The target was the bacterial large ribosomal subunit protein uL10.

Target sequence: MTKQRKQEIVSELAEKFRKANGFYLVDFVGMNVGDSIRIRRVFKKMNVDYRVAKNTLILRALKEVGDYQLPTEIFSGQTAIIFGYDDPVSPAKTLKENIDKFNKPLFKGAYIDGQFFDAKQLKTVASLPTKQDLMASIVGSLHAPITGIVGSINAVMRDLASVIEEVAKKQAA

Starting binder sequence: SELEEELERELEEFVREVSRQLYRVLREIAENPGNPGDYKAPLREMREFLESPEMRERMRRIRELQRRLAQ

Backbone model:
């Protein structure tokens, strides 16, 4: 691969990182062509980009965009990036379903709105509300006083906080 | 209509700000579960954010647009 081609890939990745509201890192070890086609097809329907790249090129692109403070150990082995352009959390639900069904790919971590979630936290990320979920709750509260909107969002938080805390406790044991 | 488009923009921006804060707070809960069922600090943080002058003003604008569309 030429130096010019490597720089083109870094620039393409950097642009995708700038556009994405969240991204996911996975190890695609053990995935065949059929596995890759299946997951790409599902993500394409969601305006989600699945891209394989060398770890050194990913690291160069991330450094070009900003300071993500990601654990260095995730940039070993085979890496693909899943870019969430419209909604940062909706790819997590699809990714978890694919992993539950096919045991592939291996989740390395996710970076969502300035927050890093590690490999153990896929269920937590998949439990986060989408922007559509929040929109539905807010729209349903518009007939009420402003405190009703605040109340609806706090209710969503309470429900999810209980689930997330239970997942975290199981992993800590 | 022009009012409908403006309401959609305000709602989308409001949801974007809410989701960013909510994900941050929920991640903190997951990393720091604390005592069982004790969500006082995270809930206070989220409530203070939602009741901030900026977020209250966003909610007021959304409600005003909704009232105008209902006429």
């Amino acid at each position: 691969m030429t130096k010019q081609r490597k720089q083109e890939i870094v620039s393409e990745l950097a642009e995708k990182f700038r556009k994405a509201n969240g991204f996911y890192l996975v190890d695609f070890v053990g995935m065949n062509v059929g596995d890759s086609i299946r997951i790409r097809r599902v993500f394409k329907k969601m305006n989600v980009d699945y891209r394989v790249a060398k770890n050194t090129l990913i690291l160069r692109a991330l450094k070009e965009v900003g300071d993500y403070q990601l654990p260095t150990e995730i940039f070993s082995g085979q890496t693909a990036i899943i870019f969430g352009y419209d909604d940062p959390v909706s790819p997590a639900k699809t990714l978890k379903e694919n992993i539950d069904k096919f045991n592939k790919p291996l989740f390395k971590g996710a970076y969502i709105d300035g927050q890093f979630f590690d490999a153990k936290q896929l269920k937590t990320v998949a439990s986060l509300p989408t922007k559509q979920d929040l929109m539905a709750s807010i729209v349903g509260s518009l007939h009420a006083p402003i405190t009703g909107i605040v109340g609806s969002i706090n209710a969503v938080m309470r429900d999810l906080a209980s689930v997330i805390e239970e997942v975290a406790k199981k992993q800590a044991a | 209509s022009e009012l409908e488009e403006e309401l959609e923009r305000e709602l989308e921006e409001f949801v974007r700000e809410v989701s960013r804060q909510l994900y941050r707070v929920l991640r903190e809960i997951a990393e720091n579960p604390g005592n069982p069922g004790d969500y006082k600090a995270p809930l206070r943080e989220m409530r203070e954010f939602l009741e901030s002058p900026e977020m209250r003003e966003r909610m007021r604008r959304i409600r005003e647009l909704q009232r105008r569309l209902a006429q």

All structures and binding outcomes described here were computed, not measured.

## Variant 1: R63E

With R63E made in the binder's third helix, binding was predicted to be comparable. The arginine had hydrogen-bonded to the target's backbone at L142, A144 and P145, whereas glutamate only grazed L142 and A144. Those bonds appeared dispensable in the starting design, which remained the current lead.

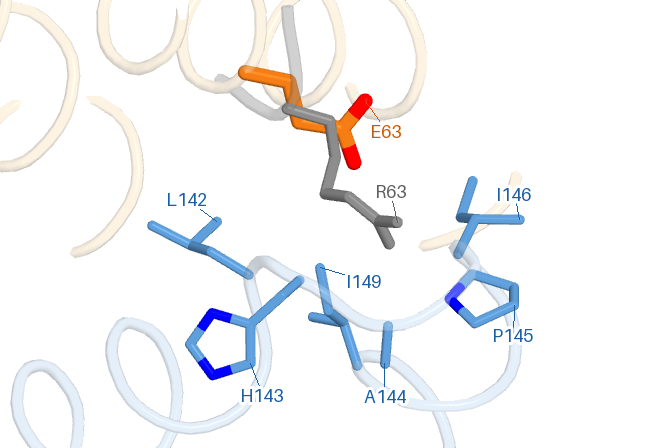
R63E beside target L142, A144 and P145, with the old side chain gray, the new one orange and target residues blue. In every panel, a dashed line is a polar contact in that particular model; the text follows the consensus of the predictions, so the two can differ.

## Variant 2: R63W

Introducing R63W kept the binder's predicted affinity about level. Tryptophan retained a hydrogen bond to the target's A144 backbone and leaned against I146, perhaps replacing lost polar contact with nonpolar contact. The swap was not kept.

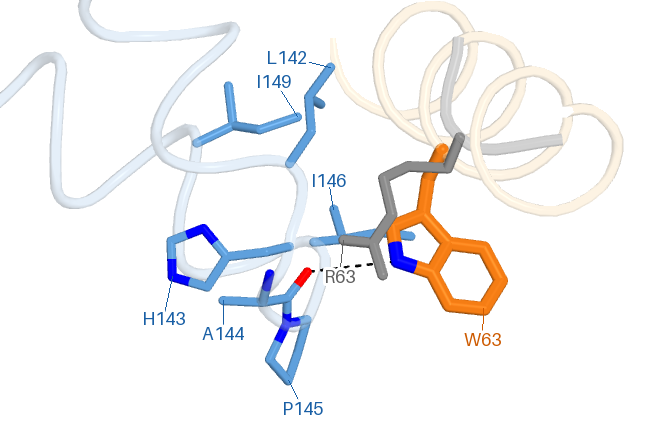
R63W near target A144, P145 and I146.

## Variant 3: L11Y, V15G, R63W

Once L11Y, V15G and R63W were combined, the binder was expected to bind more loosely, and the current lead stood. The variant could not be placed reliably. In the first helix, L11 and V15 had both met target M135, and V15 also K131 and L134. Since R63W alone was tolerated, suspicion fell on the other swaps: glycine removes a side chain and tends to destabilize helices.

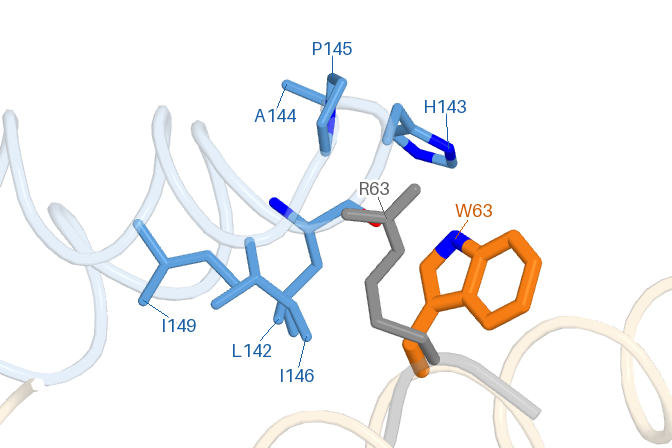
The R63W swap with the target stretch from L142 to I146.

## Variant 4: L11I, S19Y, A30L

The first helix was changed by L11I, S19Y and A30L. Predicted binding was impaired, and none was retained. L11 had rested on target M135 and S19 on K131, while A30 had skimmed Q121, T124, I164 and A168. The larger side chains may have crowded the interface, but no dependable bound structure was available to confirm it.

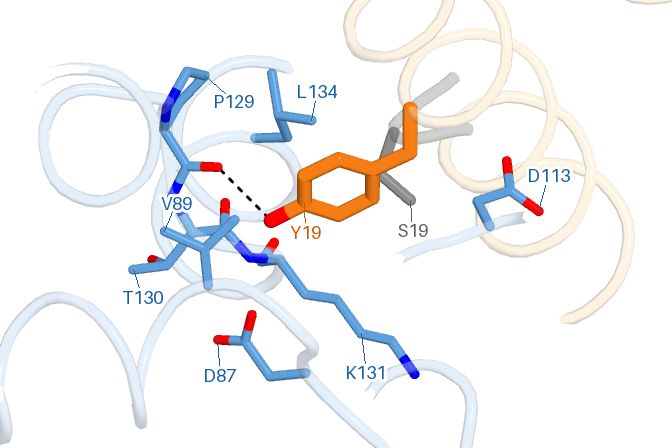
S19Y among target P129, K131 and L134.

## Variant 5: E12R, Y23K, R63L

With E12R, Y23K and R63L, the modelled complex seemed more loosely bound, so the current lead stayed. Binder Y23 had nestled among target V89, I112, D113, L128 and P129, hydrogen-bonding to the P129 backbone. Lysine plausibly suited this largely nonpolar site poorly. However, the binder's placement was uncertain, and the charge reversal near target M135 or the loss of R63 could have contributed.

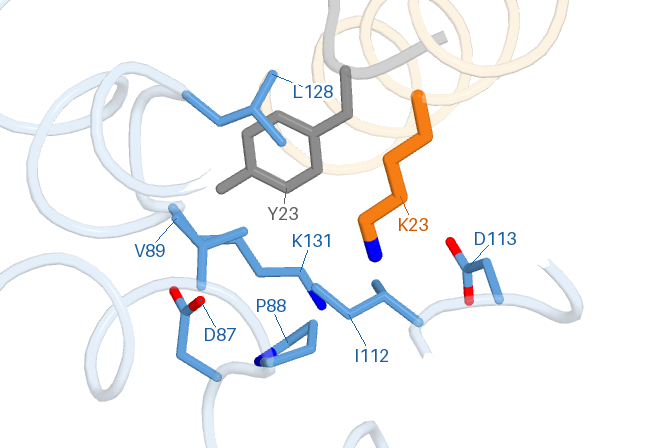
Y23K with target V89, I112, D113 and L128.

## Variant 6: M46S, L50F, Q66W

When M46S, L50F and Q66W were made, binding was predicted to be better, and this variant became the current lead. In the second helix, S46 withdrew to the edge of target M157, and F50 kept the leucine's contact with I153 but not V150. In the third, W66 covered target H143 as well as L142.

Elsewhere, binder E12 and R20 gained salt bridges to target K131 and D113, respectively, while Y23 lost its hold on P129. The added aromatic surface and charge pairing may have outweighed the losses, though no single swap could be credited.

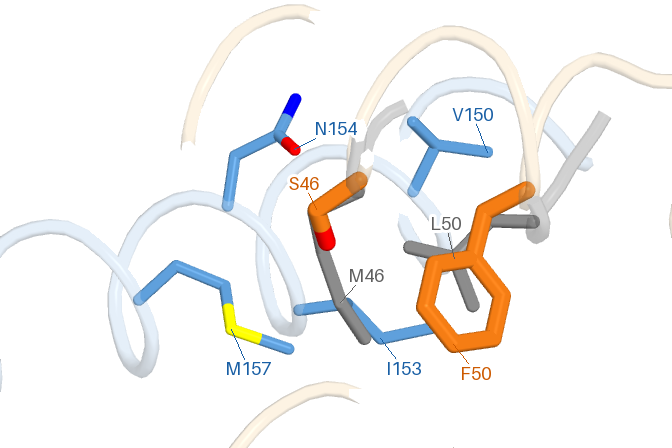
L50F and M46S alongside target V150, I153 and M157.

## Variant 7: L22F, R27A, L43G

Introducing L22F, R27A and L43G sharply lowered predicted affinity, and all were discarded. Binder L22 had sat among target P129, L134, V156, M157 and L160, with R27 against Q115 and L43 against M157 and A161. No trustworthy arrangement emerged for the variant. Crowding at position 22 and the stripping of side chains at 27 and 43 were both possible causes.

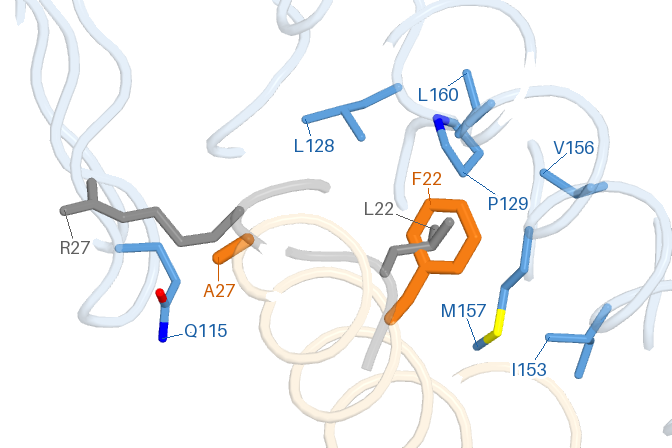
L22F and R27A with target Q115, P129, M157 and L160.

## Variant 8: F14M, I29V, L43V

Once it carried F14M, I29V and L43V, the binder was predicted to hold the target more loosely. Each smaller side chain gave something up: position 14 kept target I138 but lost I153, and positions 29 and 43 both lost A161. Binder R20's salt bridge also disappeared. Thinner hydrophobic coverage probably contributed, and the current lead was unchanged.

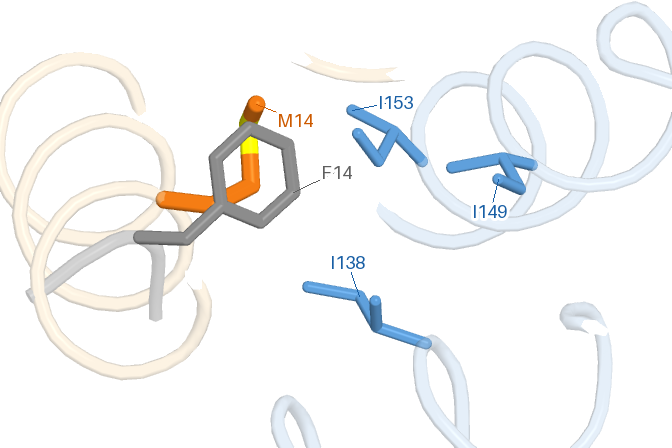
F14M near target I138, I149 and I153.

## Variant 9: E12V, Y39M

The binder received E12V and Y39M. A large impairment of computed binding followed, and the pair was dropped. Valine could not preserve E12's salt bridge to target K131, and methionine replaced a loop tyrosine that had lain against target A161 and E165. The bound geometry was too uncertain to tell which mattered.

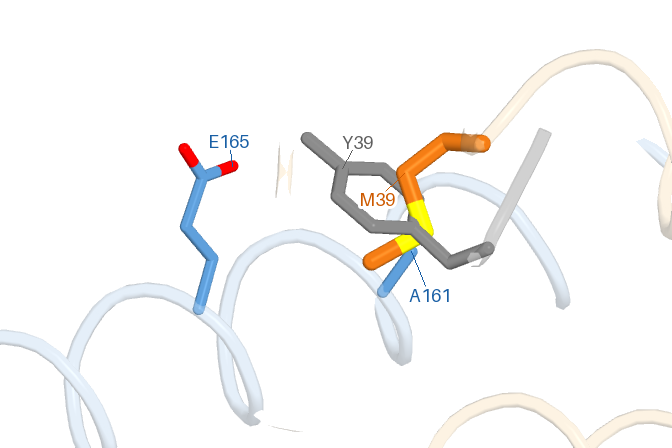
Y39M beside target A161 and E165.

## Variant 10: L26A

With L26A, the modelled complex seemed more tightly bound, making this the current lead. The first-helix leucine had contacted target F117, T124, L128 and I164, whereas alanine met F117 and L160. Binder Y23 newly reached target P88 and P33 reached A168, although L22 lost L134 and V156. Removing bulk here may have let the helix seat more favorably.

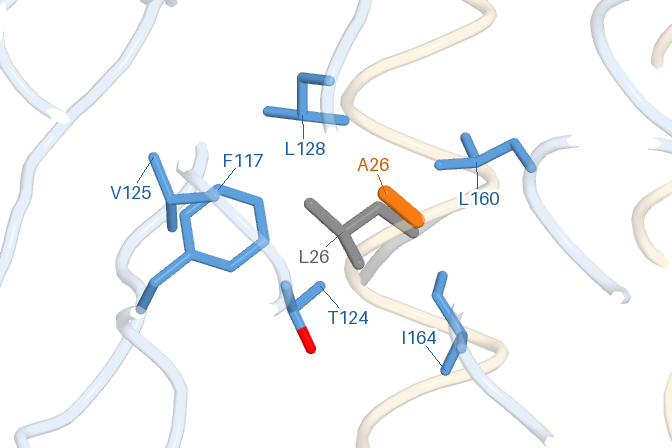
L26A among target F117, T124, L128, L160 and I164.

## Variant 11: R27F, M59Y

When R27F and M59Y were made, binding was expected to be far poorer, and neither was kept. F27 lay along target Q115 to F117 but lacked arginine's hydrogen bond to the F116 backbone. Y59 bonded to the target backbone at S141 and A144, yet gave up methionine's contact with V150. Binder R20's salt bridge was lost too. The new bonds apparently did not repay the cost of accommodating these rigid rings.

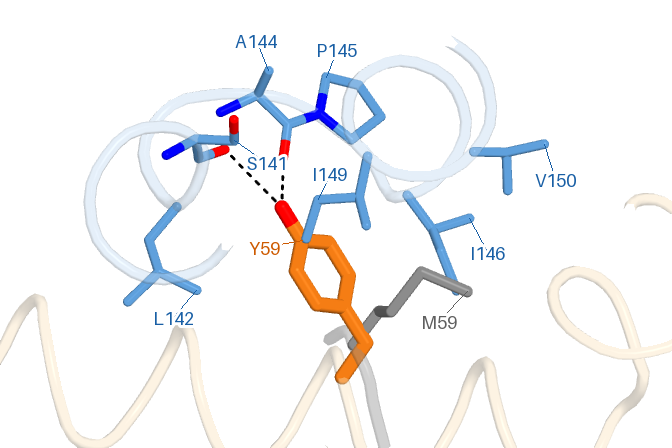
M59Y with target S141, A144, I146, I149 and V150.

## Variant 12: Q21H, R63K

Introducing Q21H and R63K lowered predicted affinity, leaving the current lead in place. Position 21 only brushed target M157 before and after. Lysine kept arginine's contacts with target A144 and I146 and added a backbone bond to L142, but lost I149. Binder L11, L22 and L43 shed nonpolar contacts while others formed, so the contacts gave no clear explanation.

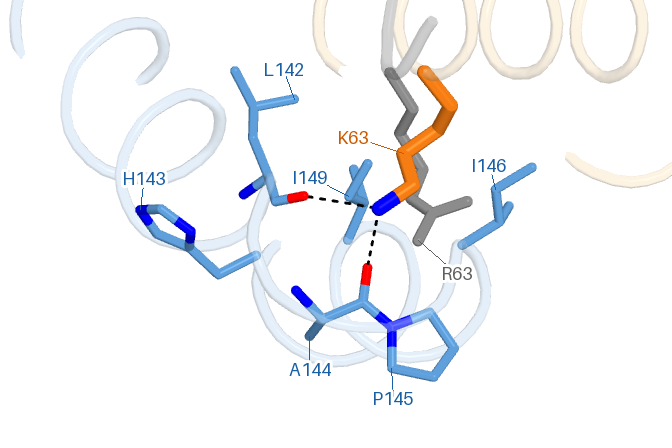
R63K near target L142, A144, I146 and I149.

## Variant 13: R63D

Once R63D was in place, the binder was predicted to bind far more loosely, so arginine stayed. Aspartate merely skirted target A144, losing the backbone hydrogen bond and the contacts with I146 and I149. A short carboxylate cannot donate hydrogen bonds to backbone carbonyls. Yet glutamate had been tolerated in the starting design, suggesting that short reach or the intervening swaps mattered beyond charge alone.

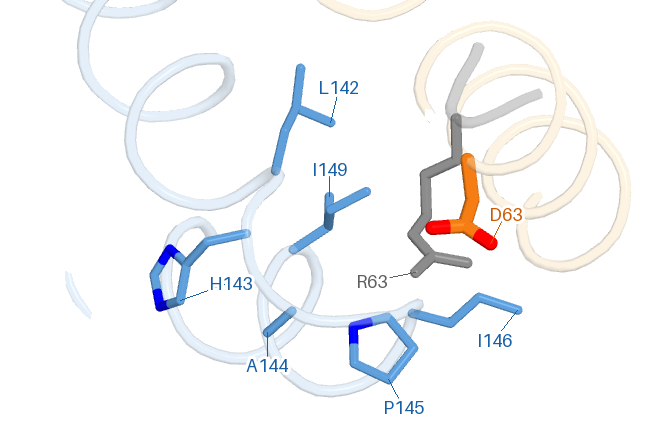
R63D beside target A144, I146 and I149.

## Variant 14: R20N, L22P, L43M

The binder was altered by R20N, L22P and L43M. Predicted binding suffered greatly, and the variant was set aside. R20 had paired with target D113, L22 had fitted against L128, P129, M157 and L160, and L43 had met M157. Proline may have disrupted the first helix, and asparagine could not form a salt bridge, but the new contacts could not be modelled reliably.

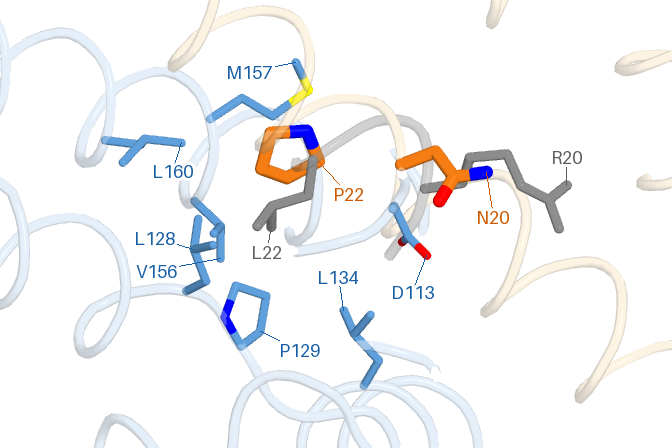
L22P and R20N with target D113, L128, P129, M157 and L160.

## Variant 15: Y39D, A70R

With Y39D and A70R, the predicted complex seemed more tightly bound, and this became the current lead. Y39 had rested against target E165, while neither D39 nor either residue at position 70 made lasting contact with the target. Instead, neighboring binder K40 formed a salt bridge with E165. Removing the ring may have opened the way for it, though the swaps were not tested separately.

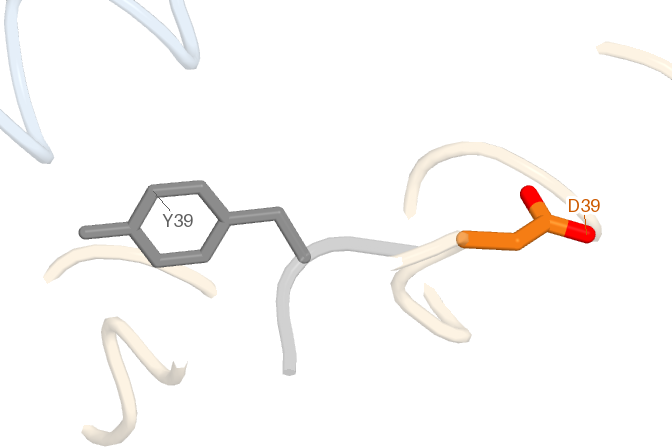
Y39D with the old binder overlaid on the new pose and no target residue near enough to draw.

## Variant 16: R56H, R60M

When R56H and R60M were made in the third helix, binding was predicted to be comparable. Both positions contacted target I146 before and after, and binder R63 joined them there. This nonpolar contact apparently did not require arginine's charge. The current lead was retained.

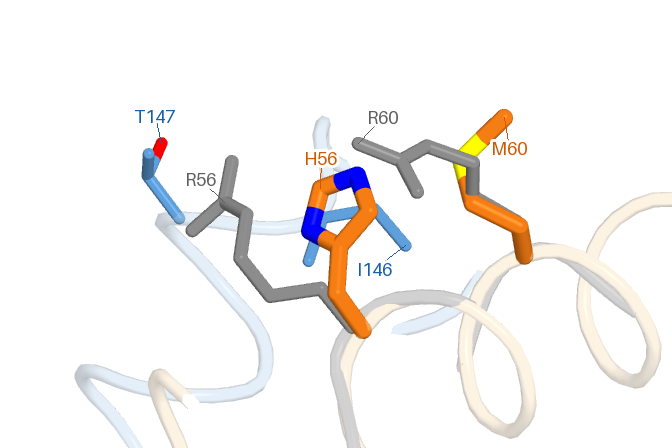
R56H and R60M next to target I146 and T147.

## The resulting design

The best design was variant 15, carrying L26A, Y39D, M46S, L50F, Q66W and A70R. It was predicted to bind far better than the start, and its interface was modelled with confidence.

Final binder sequence: SELEEELERELEEFVREVSRQLYRVAREIAENPGNPGDDKAPLRESREFFESPEMRERMRRIRELWRRLRQ

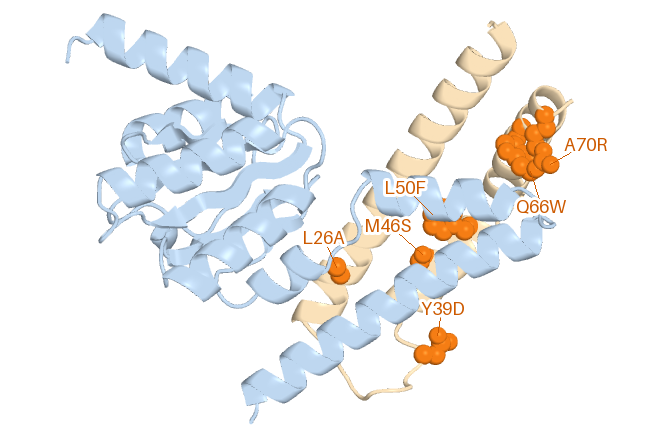
The final complex, with the target pale blue, the binder pale orange and side chains that differ from the start as orange spheres.

## What the predictions favored

The predictions favored a long hydrophobic face on the binder's first helix. L11, F14, V15 and V18 covered the target patch around M135, I138 and I153. Binder L22 lay among target L128, P129, M157 and L160, aromatic Y23 met P88, V89 and I112, and I29 met A161 and I164. Position 26 did better small: alanine there was the only improvement isolated to a single swap.

On the other helices, the preferred design placed nonpolar L43 against target M157, F50 against I153, flexible M59 against I146, I149 and V150, and W66 over L142 and H143. Long basic side chains complemented these. Binder R20 and K40 paired with target D113 and E165, R27 lay along Q115 and F117, and R63 bonded to the backbone at L142 and A144. Binder positions 56 and 60 tolerated the changes tried.

The clearest thing to avoid was aspartate at binder position 63. With less certainty, because the swaps came in groups, the predictions also disfavored glycine or proline in the contacting helices, trimming F14, I29 and L43, lysine at 23, aromatic rings at 22, 27 and 59, and removing salt-bridging side chains.